# Designing a nanobody against restriction endonuclease subunit S

Target, bacterial restriction endonuclease subunit S: MKFKEYLLKDIATITMGQSPKSQFYNEDGKGIEFLQGVRTFGEDFPYFDTYTTKYNRLAHKNSILFSVRAPVGRVNWATKNIAIGRGVASISVKDMVYDRYVYYFFKKMGSFYDKKGECKIFCVNF

Starting nanobody, numbered sequentially along the chain: QVQLVESGGGLVQAGGSLRLSCAASGFTVRDNTMWWYRQAPGKEREWVAAIGYGGGDTWYADSVKGRFTISRDNAKNTVYLQMNSLKPEDTAVYYCNVDVDYSPYEEEDYWGQGTQVTVSA

Folding the sequences together gives this model.
């Protein structure tokens, strides 16, 4: 009785974060909002206190932000295009009809992953 | 393994143009932000231009805005720097750069060997 596995990669595009070069960080609102990790996640929506003028990786607006560092498995909605660092992944659901289902599925699963330790393959095999 | 190979440098008169190439291997140019830096003799390496992953944004240092254009050819896995209206102050070794993350805890940055650009008065 194993539930599989329509793997996340079959229904979503996953972008692993990659921190911008530190010379381009600021707290002055210049450029775009930058999430280094889960610190500024809210209940469902992040807040921002760090910005970058250039980036290595983006989470696109309406994607799911997923914490890949402790505590692993927290999720928030990307409310805009956001630069993401190595503590965050972006999950873009291919069929937008299911994006809320996937979000709330991970919201429940996040608590499970945190208790079981880190998720280094980070739901690729879901 | 990750390699970056710059080419296209040379000697050019002020007002002239050059196109630099950065041929990449070991990763996909499309999926990474690609960076150009330069270093003049006796000076610190300085950032020149970048092109965001996914073909998105382009960025330029103030000293080169309007004169330099960064682009990429994903089929050739190559990044270009078109340099127009060259000035003697643009004389430097030009470097291509990329950051590659292996995990949330580990990253490497990679540099090419550089290509010399010399702009004569």
């Amino acid at each position: 009785m194993k539930f599989k596995e329509y793997l996340l990669k079959d229904i979503a595009t996953i972008t692993m974060g990659q921190s911008p070069k530190s010379q381009f960080y600021n707290e002055d609102g210049k450029g775009i909002e930058f999430l280094q990790g889960v610190r500024t996640f809210g209940e469902d929506f992040p807040y921002f206190d760090t910005y970058t003028t250039k980036y290595n990786r983006l989470a696109h607006k309406n994607s799911i932000l997923f914490s890949v560092r402790a505590p692993v498995g927290r999720v928030n909605w990307a409310t805009k295009n956001i630069a993401i660092g190595r503590g965050v992944a972006s999950i873009s659901v291919k069929d937008m009809v299911y994006d809320r289902y996937v979000y709330y599925f991970f919201k429940k699963m996040g608590s499970f992953y945190d208790k079981k330790g880190e998720c280094k393959i980070f739901c690729v095999n879901f | 393994q990750v390699q970056l190979v710059e080419s296209g440098g040379g000697l050019v008169q002020a007002g002239g143009s050059l196109r630099l190439s950065c041929a990449a291997s070991g990763f996909t140019v499309r999926d990474n932000t690609m960076w150009w830096y330069r270093q003049a003799p006796g000076k610190e390496r300085e950032w020149v231009a970048a092109i965001g992953y996914g073909g998105g944004d382009t960025w330029y240092a103030d000293s080169v805005k309007g004169r330099f254009t960064i682009s990429r050819d994903n089929a050739k896995n190559t990044v270009y720097l078109q340099m127009n209206s060259l000035k003697p102050e643009d004389t430097a070794v030009y470097y291509c750069n990329v950051d590659v993350d292996y995990s949330p805890y580990e990253e490497e940055d990679y540099w090419g060997q550089g290509t010399q650009v010399t702009v004569s008065a």

All structures and effects on binding here are computed predictions, plausible but unmeasured.

## G52V

Q: Is complex formation predicted to be favoured or disfavoured by G52V?

A: Strongly favoured. Glycine 52 in CDR2 makes no lasting contact, whereas valine rests against target Y55. The added hydrophobic surface probably fills a gap beside that ring, outweighing the lost contact between binder Y53 and the same tyrosine. This mutant becomes the working design.

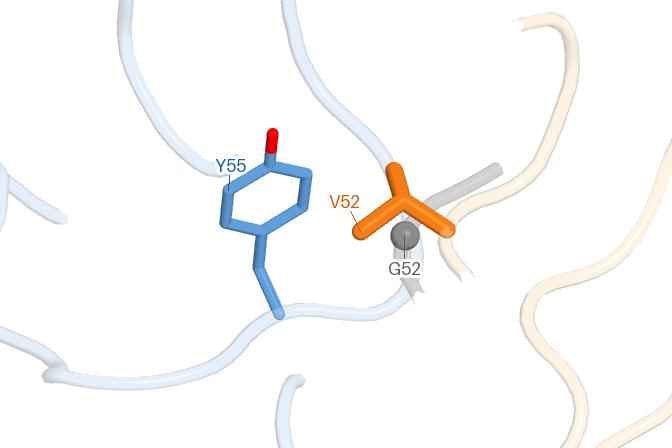
G52V beside target Y55, with the old side chain gray, the new one orange and target residues blue. The close-ups each come from a single predicted structure, whose polar contacts are dashed; only those that persist from model to model count as bonds in the text.

## D57E+D101N+E107Q

Q: Following D57E+D101N+E107Q, how does predicted binding compare with the working design?

A: It is better. In CDR3, N101 and Q107 both lie against target Q18 and hydrogen-bond to the target backbone, at G17 and S19 respectively. In CDR2, E57 gains a hydrogen bond to target Y55. Amides can donate hydrogen bonds, which may suit this target loop better than acids do, but no substitution is isolated here. All three are carried forward.

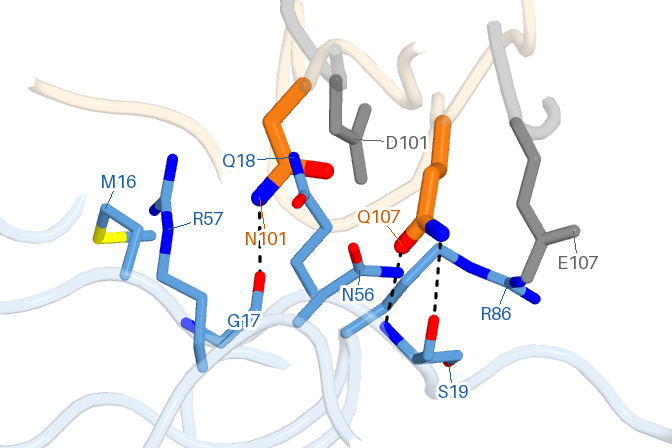
D101N and E107Q with target G17, Q18, S19 and R86.

## N32Y+T33V

Q: Which label fits the predicted effect of N32Y+T33V: beneficial, detrimental or neutral?

A: Highly detrimental. In the working design's CDR1, N32 hydrogen-bonds to target R57, and T33 to the backbone of target N56. The mutant cannot be placed reliably on the target. Tyrosine's bulk, the loss of threonine's hydroxyl, or both could be responsible.

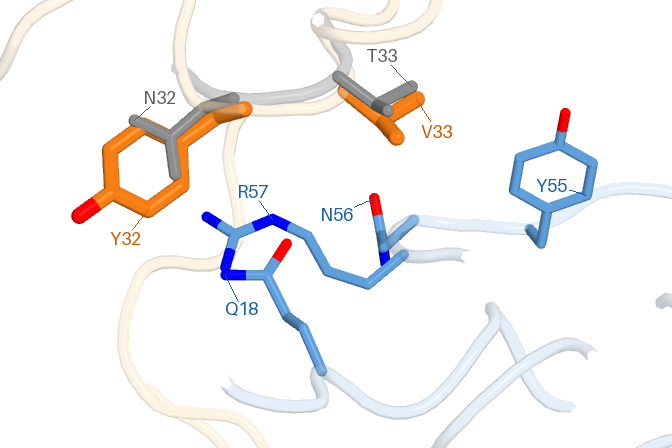
N32Y+T33V overlaid on the earlier pose, near target N56 and R57.

## E106D+Q107S

Q: Would the E106D+Q107S mutant be expected to bind better or worse than the working design?

A: Worse. Binder E106 only grazes target R86, and D106 has no stable partner. S107 hydrogen-bonds to that arginine but gives up glutamine's hold on target Q18 and S19, perhaps because serine is too short. Binder D99 also loses its salt bridge to target K21, although binder D109 gains one.

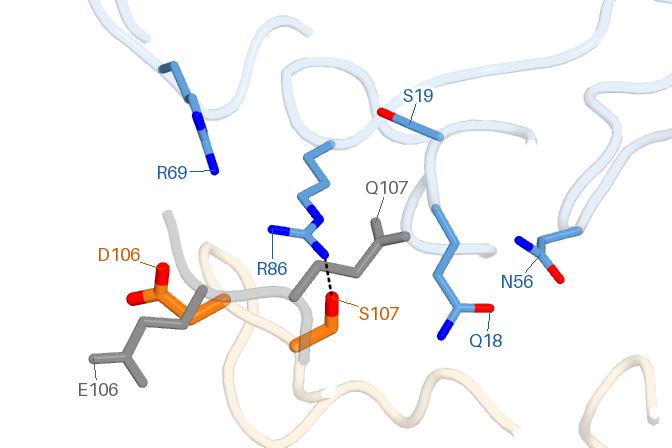
E106D+Q107S with target Q18, S19 and R86.

## Y53L

Q: Does Y53L weaken or strengthen the binder's modelled grip?

A: It weakens it greatly. Y53 in CDR2 lies against target T15, N56 and R57 and hydrogen-bonds to the backbone of target L58. With leucine, no dependable binding arrangement emerges, suggesting that hydrophobic bulk cannot replace a flat ring with a polar tip.

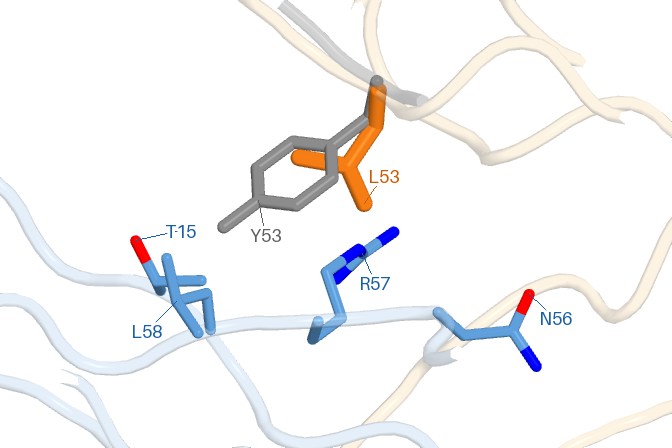
Y53L overlaid on the earlier pose, among target T15, N56, R57 and L58.

## Y53V

Q: Does predicted binding survive Y53V intact?

A: No, it weakens sharply, and the binder's placement is again uncertain. Valine has neither ring nor hydroxyl and probably cannot span the space between target T15 and L58. A side chain that helps at binder position 52 thus fails right next door.

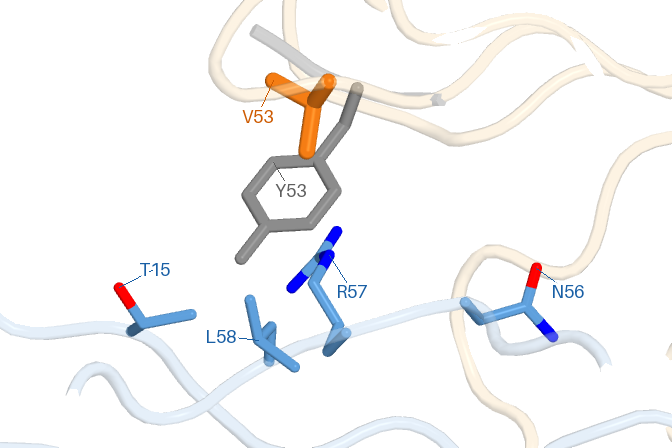
Y53V overlaid on the earlier pose, with target T15, N56, R57 and L58.

## N32V

Q: Is complex formation computed to be favoured or disfavoured by N32V?

A: Strongly disfavoured. Valine cannot keep asparagine's hydrogen bond to target R57 and finds no other steady partner. The binder shifts, losing the contacts of its T33, Y53 and E57 with target N56, T15 and Y55 that came from side-chain packing or, for E57, hydrogen bonding. This small polar CDR1 residue appears to help position its neighbours.

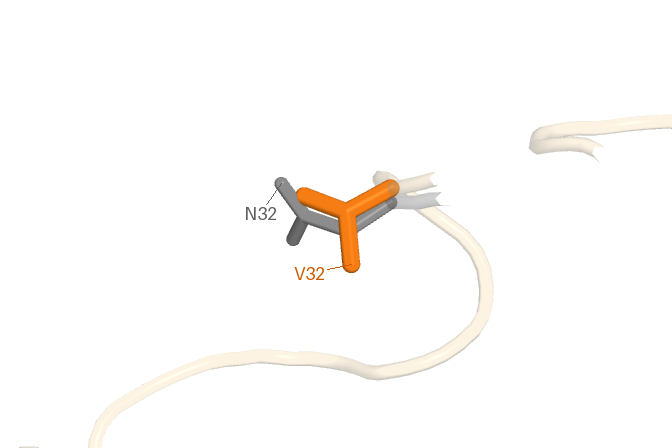
N32V, with the earlier binder overlaid on the mutant's pose.

## E57N+Q107S

Q: After E57N+Q107S, how does modelled binding compare with the working design?

A: It is worse. Binder N57 drops the hydrogen bond to target Y55, while S107 again trades target Q18 and S19 for R86. Binder D99 once more loses its salt bridge to target K21. The repetition casts suspicion on serine, though neither mutant tests it alone.

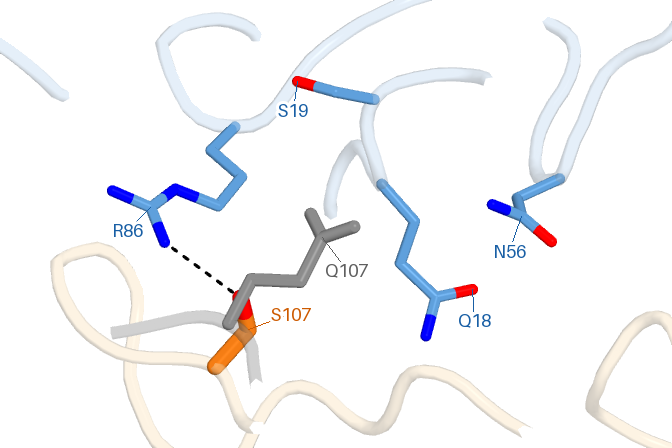
Q107S with target Q18, S19 and R86.

## V52G+N101D+Q107R

Q: Is V52G+N101D+Q107R predicted to be beneficial, detrimental or neutral?

A: Severely detrimental. The mutant removes the valine touching target Y55 and both amides that engage the target's G17–S19 loop. Arginine might also be repelled by target R86, but without a trustworthy structure the new contacts are unknown.

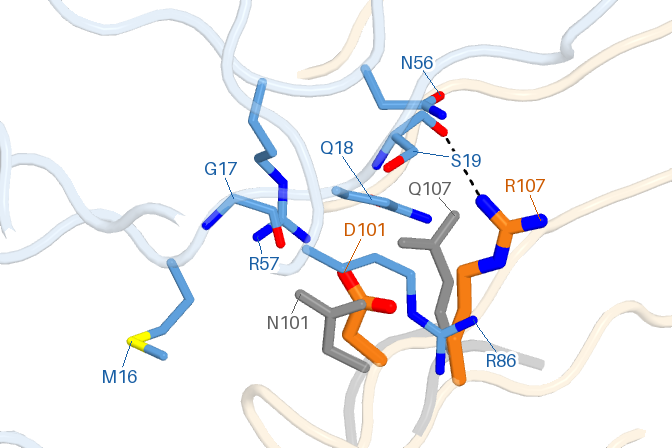
N101D and Q107R with target G17, Q18, S19 and R86.

## D99H+V100Q+P104V

Q: Should we expect D99H+V100Q+P104V to bind better or worse than the working design?

A: Far worse in the prediction, which yields no convincing complex. In CDR3, D99 pairs with target K21 and hydrogen-bonds to target N56, V100 just brushes target Q18, and P104 sits against target V68 and R69. Losing aspartate's charge or proline's rigidity could each be costly, but the effects cannot be separated.

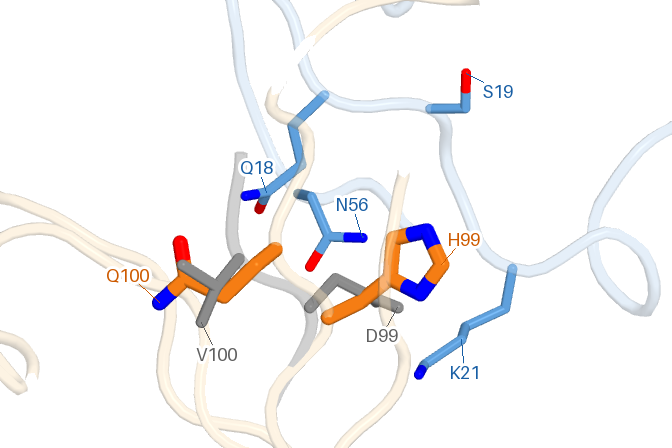
D99H and V100Q overlaid on the earlier pose, near target Q18, K21 and N56.

## W35N+Y53F+D99I

Q: Does W35N+Y53F+D99I weaken or strengthen the predicted grip?

A: It weakens it greatly, leaving the binder's orientation unresolved. Asparagine lacks the broad ring that W35 in CDR1 lays against target K21, F24 and K54. Phenylalanine has no hydroxyl to offer the backbone of target L58, and isoleucine has no charge to pair with target K21. Any of these losses could contribute.

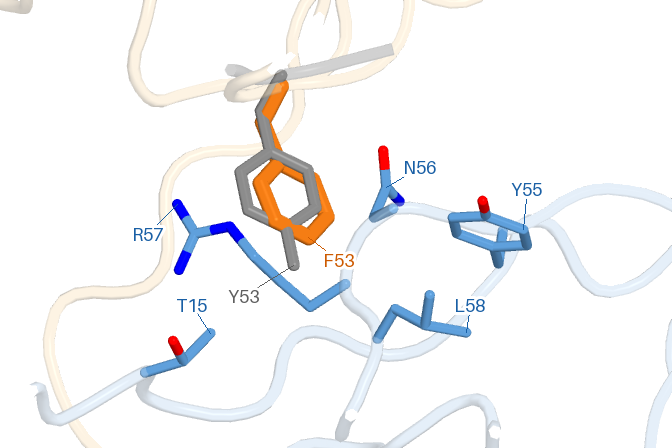
Y53F overlaid on the earlier pose, with target T15, N56, R57 and L58.

## Y102T+Y105F

Q: Does modelled binding survive Y102T+Y105F intact?

A: Yes, and it improves. The direct contacts do not explain why: CDR3 position 102 has no steady partner before or after, and F105 leans on target R69 as tyrosine does. Nearby, binder N101 gains a hydrogen bond to target Q18, and binder P104 exchanges target V68 for C123, so the loop may settle differently. Both substitutions join the working design.

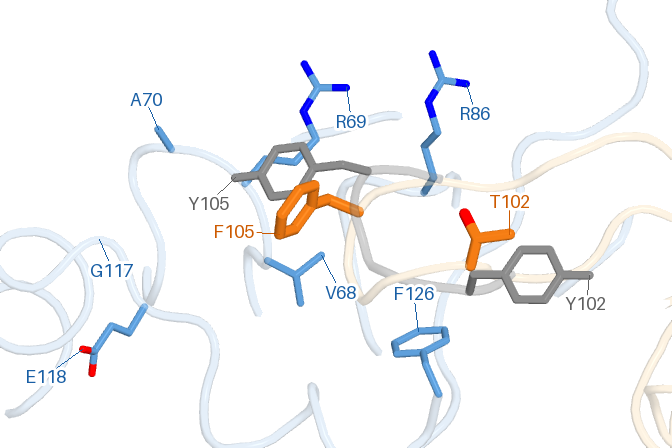
Y102T+Y105F with target V68, R69, R86 and F126.

## V52G+N101D+Q107E

Q: Is predicted complex formation favoured or disfavoured by V52G+N101D+Q107E?

A: Strongly disfavoured. Restoring these starting residues removes valine's contact with target Y55 and the hydrogen bonds to the target backbone at G17 and S19. Binder D101 forms a salt bridge with target R57, while binder D31 loses its backbone hydrogen bond to that arginine. The new charge pair apparently cannot offset the losses.

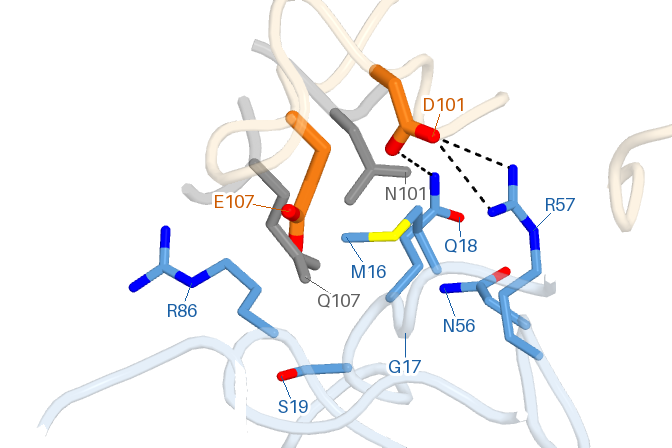
N101D and Q107E with target G17, Q18, S19, R57 and R86.

## Y53H

Q: Following Y53H, how does computed binding compare with the working design?

A: It is worse. Histidine stays against target R57 but loses tyrosine's contacts with target T15, N56 and L58. The penalty is milder than for leucine or valine in the earlier working design, suggesting that a smaller aromatic ring does part of the job.

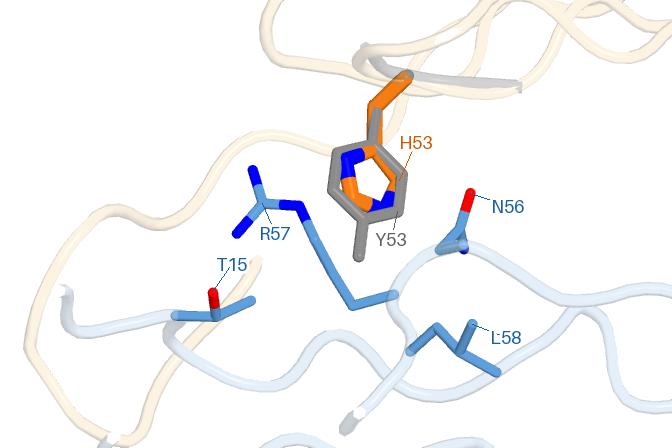
Y53H among target T15, N56, R57 and L58.

## N32D+Y53R+F105A

Q: Which label does the prediction give N32D+Y53R+F105A: beneficial, detrimental or neutral?

A: Highly detrimental, with no reliable docked structure. The mutant replaces the amide that bonds to target Q18 and R57, puts a positive charge where tyrosine meets target R57, and removes the ring against target R69. Repulsion and lost packing are both plausible causes.

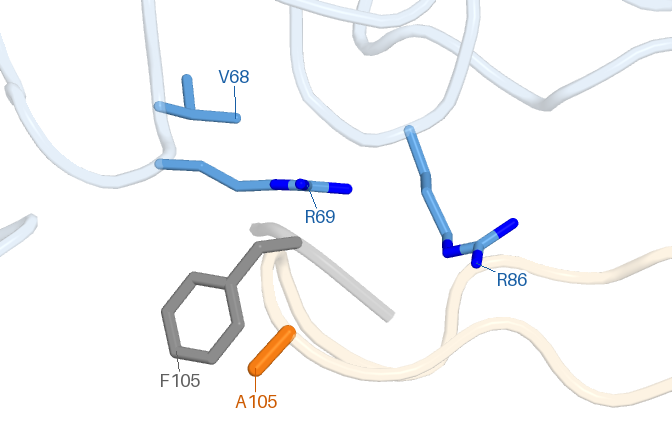
F105A overlaid on the earlier pose, near target V68, R69 and R86.

## W35T

Q: Is the W35T mutant expected to bind better or worse than the working design?

A: Much worse. Binder W35 spans target K21, F24 and K54 and hydrogen-bonds to target N56. Threonine is probably too small to bridge them, and the mutant finds no well-defined position on the target.

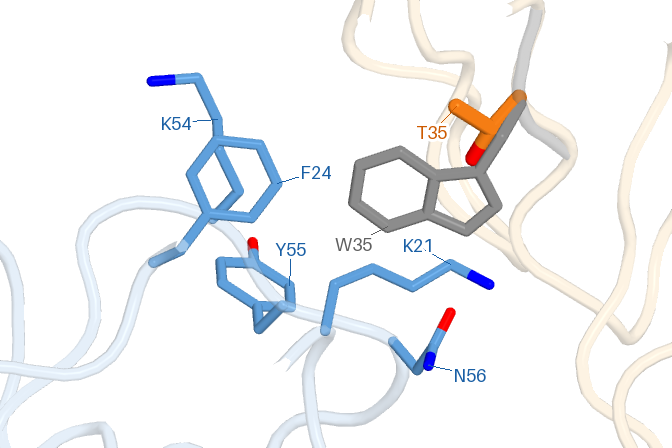
W35T overlaid on the earlier pose, with target K21, F24, K54 and N56.

## What this target wants from a binder

The best design carries G52V+D57E+D101N+Y102T+Y105F+E107Q and is predicted to bind far better than the starting nanobody.

Final sequence: QVQLVESGGGLVQAGGSLRLSCAASGFTVRDNTMWWYRQAPGKEREWVAAIVYGGGETWYADSVKGRFTISRDNAKNTVYLQMNSLKPEDTAVYYCNVDVNTSPFEQEDYWGQGTQVTVSA

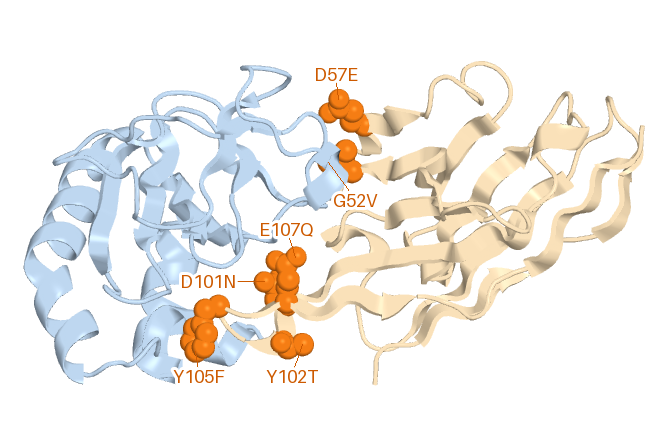
The final complex, with the target pale blue, the binder pale orange and the substituted side chains as orange spheres.

The predictions favour tryptophan at binder position 35 against target K21, F24 and K54, valine at 52 against target Y55, tyrosine at 53 reaching the backbone of target L58, and asparagine at 32 beside target R57. Single substitutions support each choice.

In CDR3, where the evidence comes from combined substitutions, they favour aspartate at 99 opposite target K21 and neutral amides at 101 and 107 along the target's G17–S19 loop. The best design also sets P104 against target C119, F122, C123 and F126, and F105 against target R69. Its E57 has no steady contact in the final complex, so that substitution's value is uncertain.

The predictions argue against shrinking binder W35, replacing Y53 (especially with an aliphatic residue), putting valine at 32 or returning to glycine at 52. Mutants with serine at 107, or with aspartate restored at 101, also fare worse. Although the site is rich in lysine and arginine, close packing and well-placed hydrogen bonds appear to matter more than extra negative charge.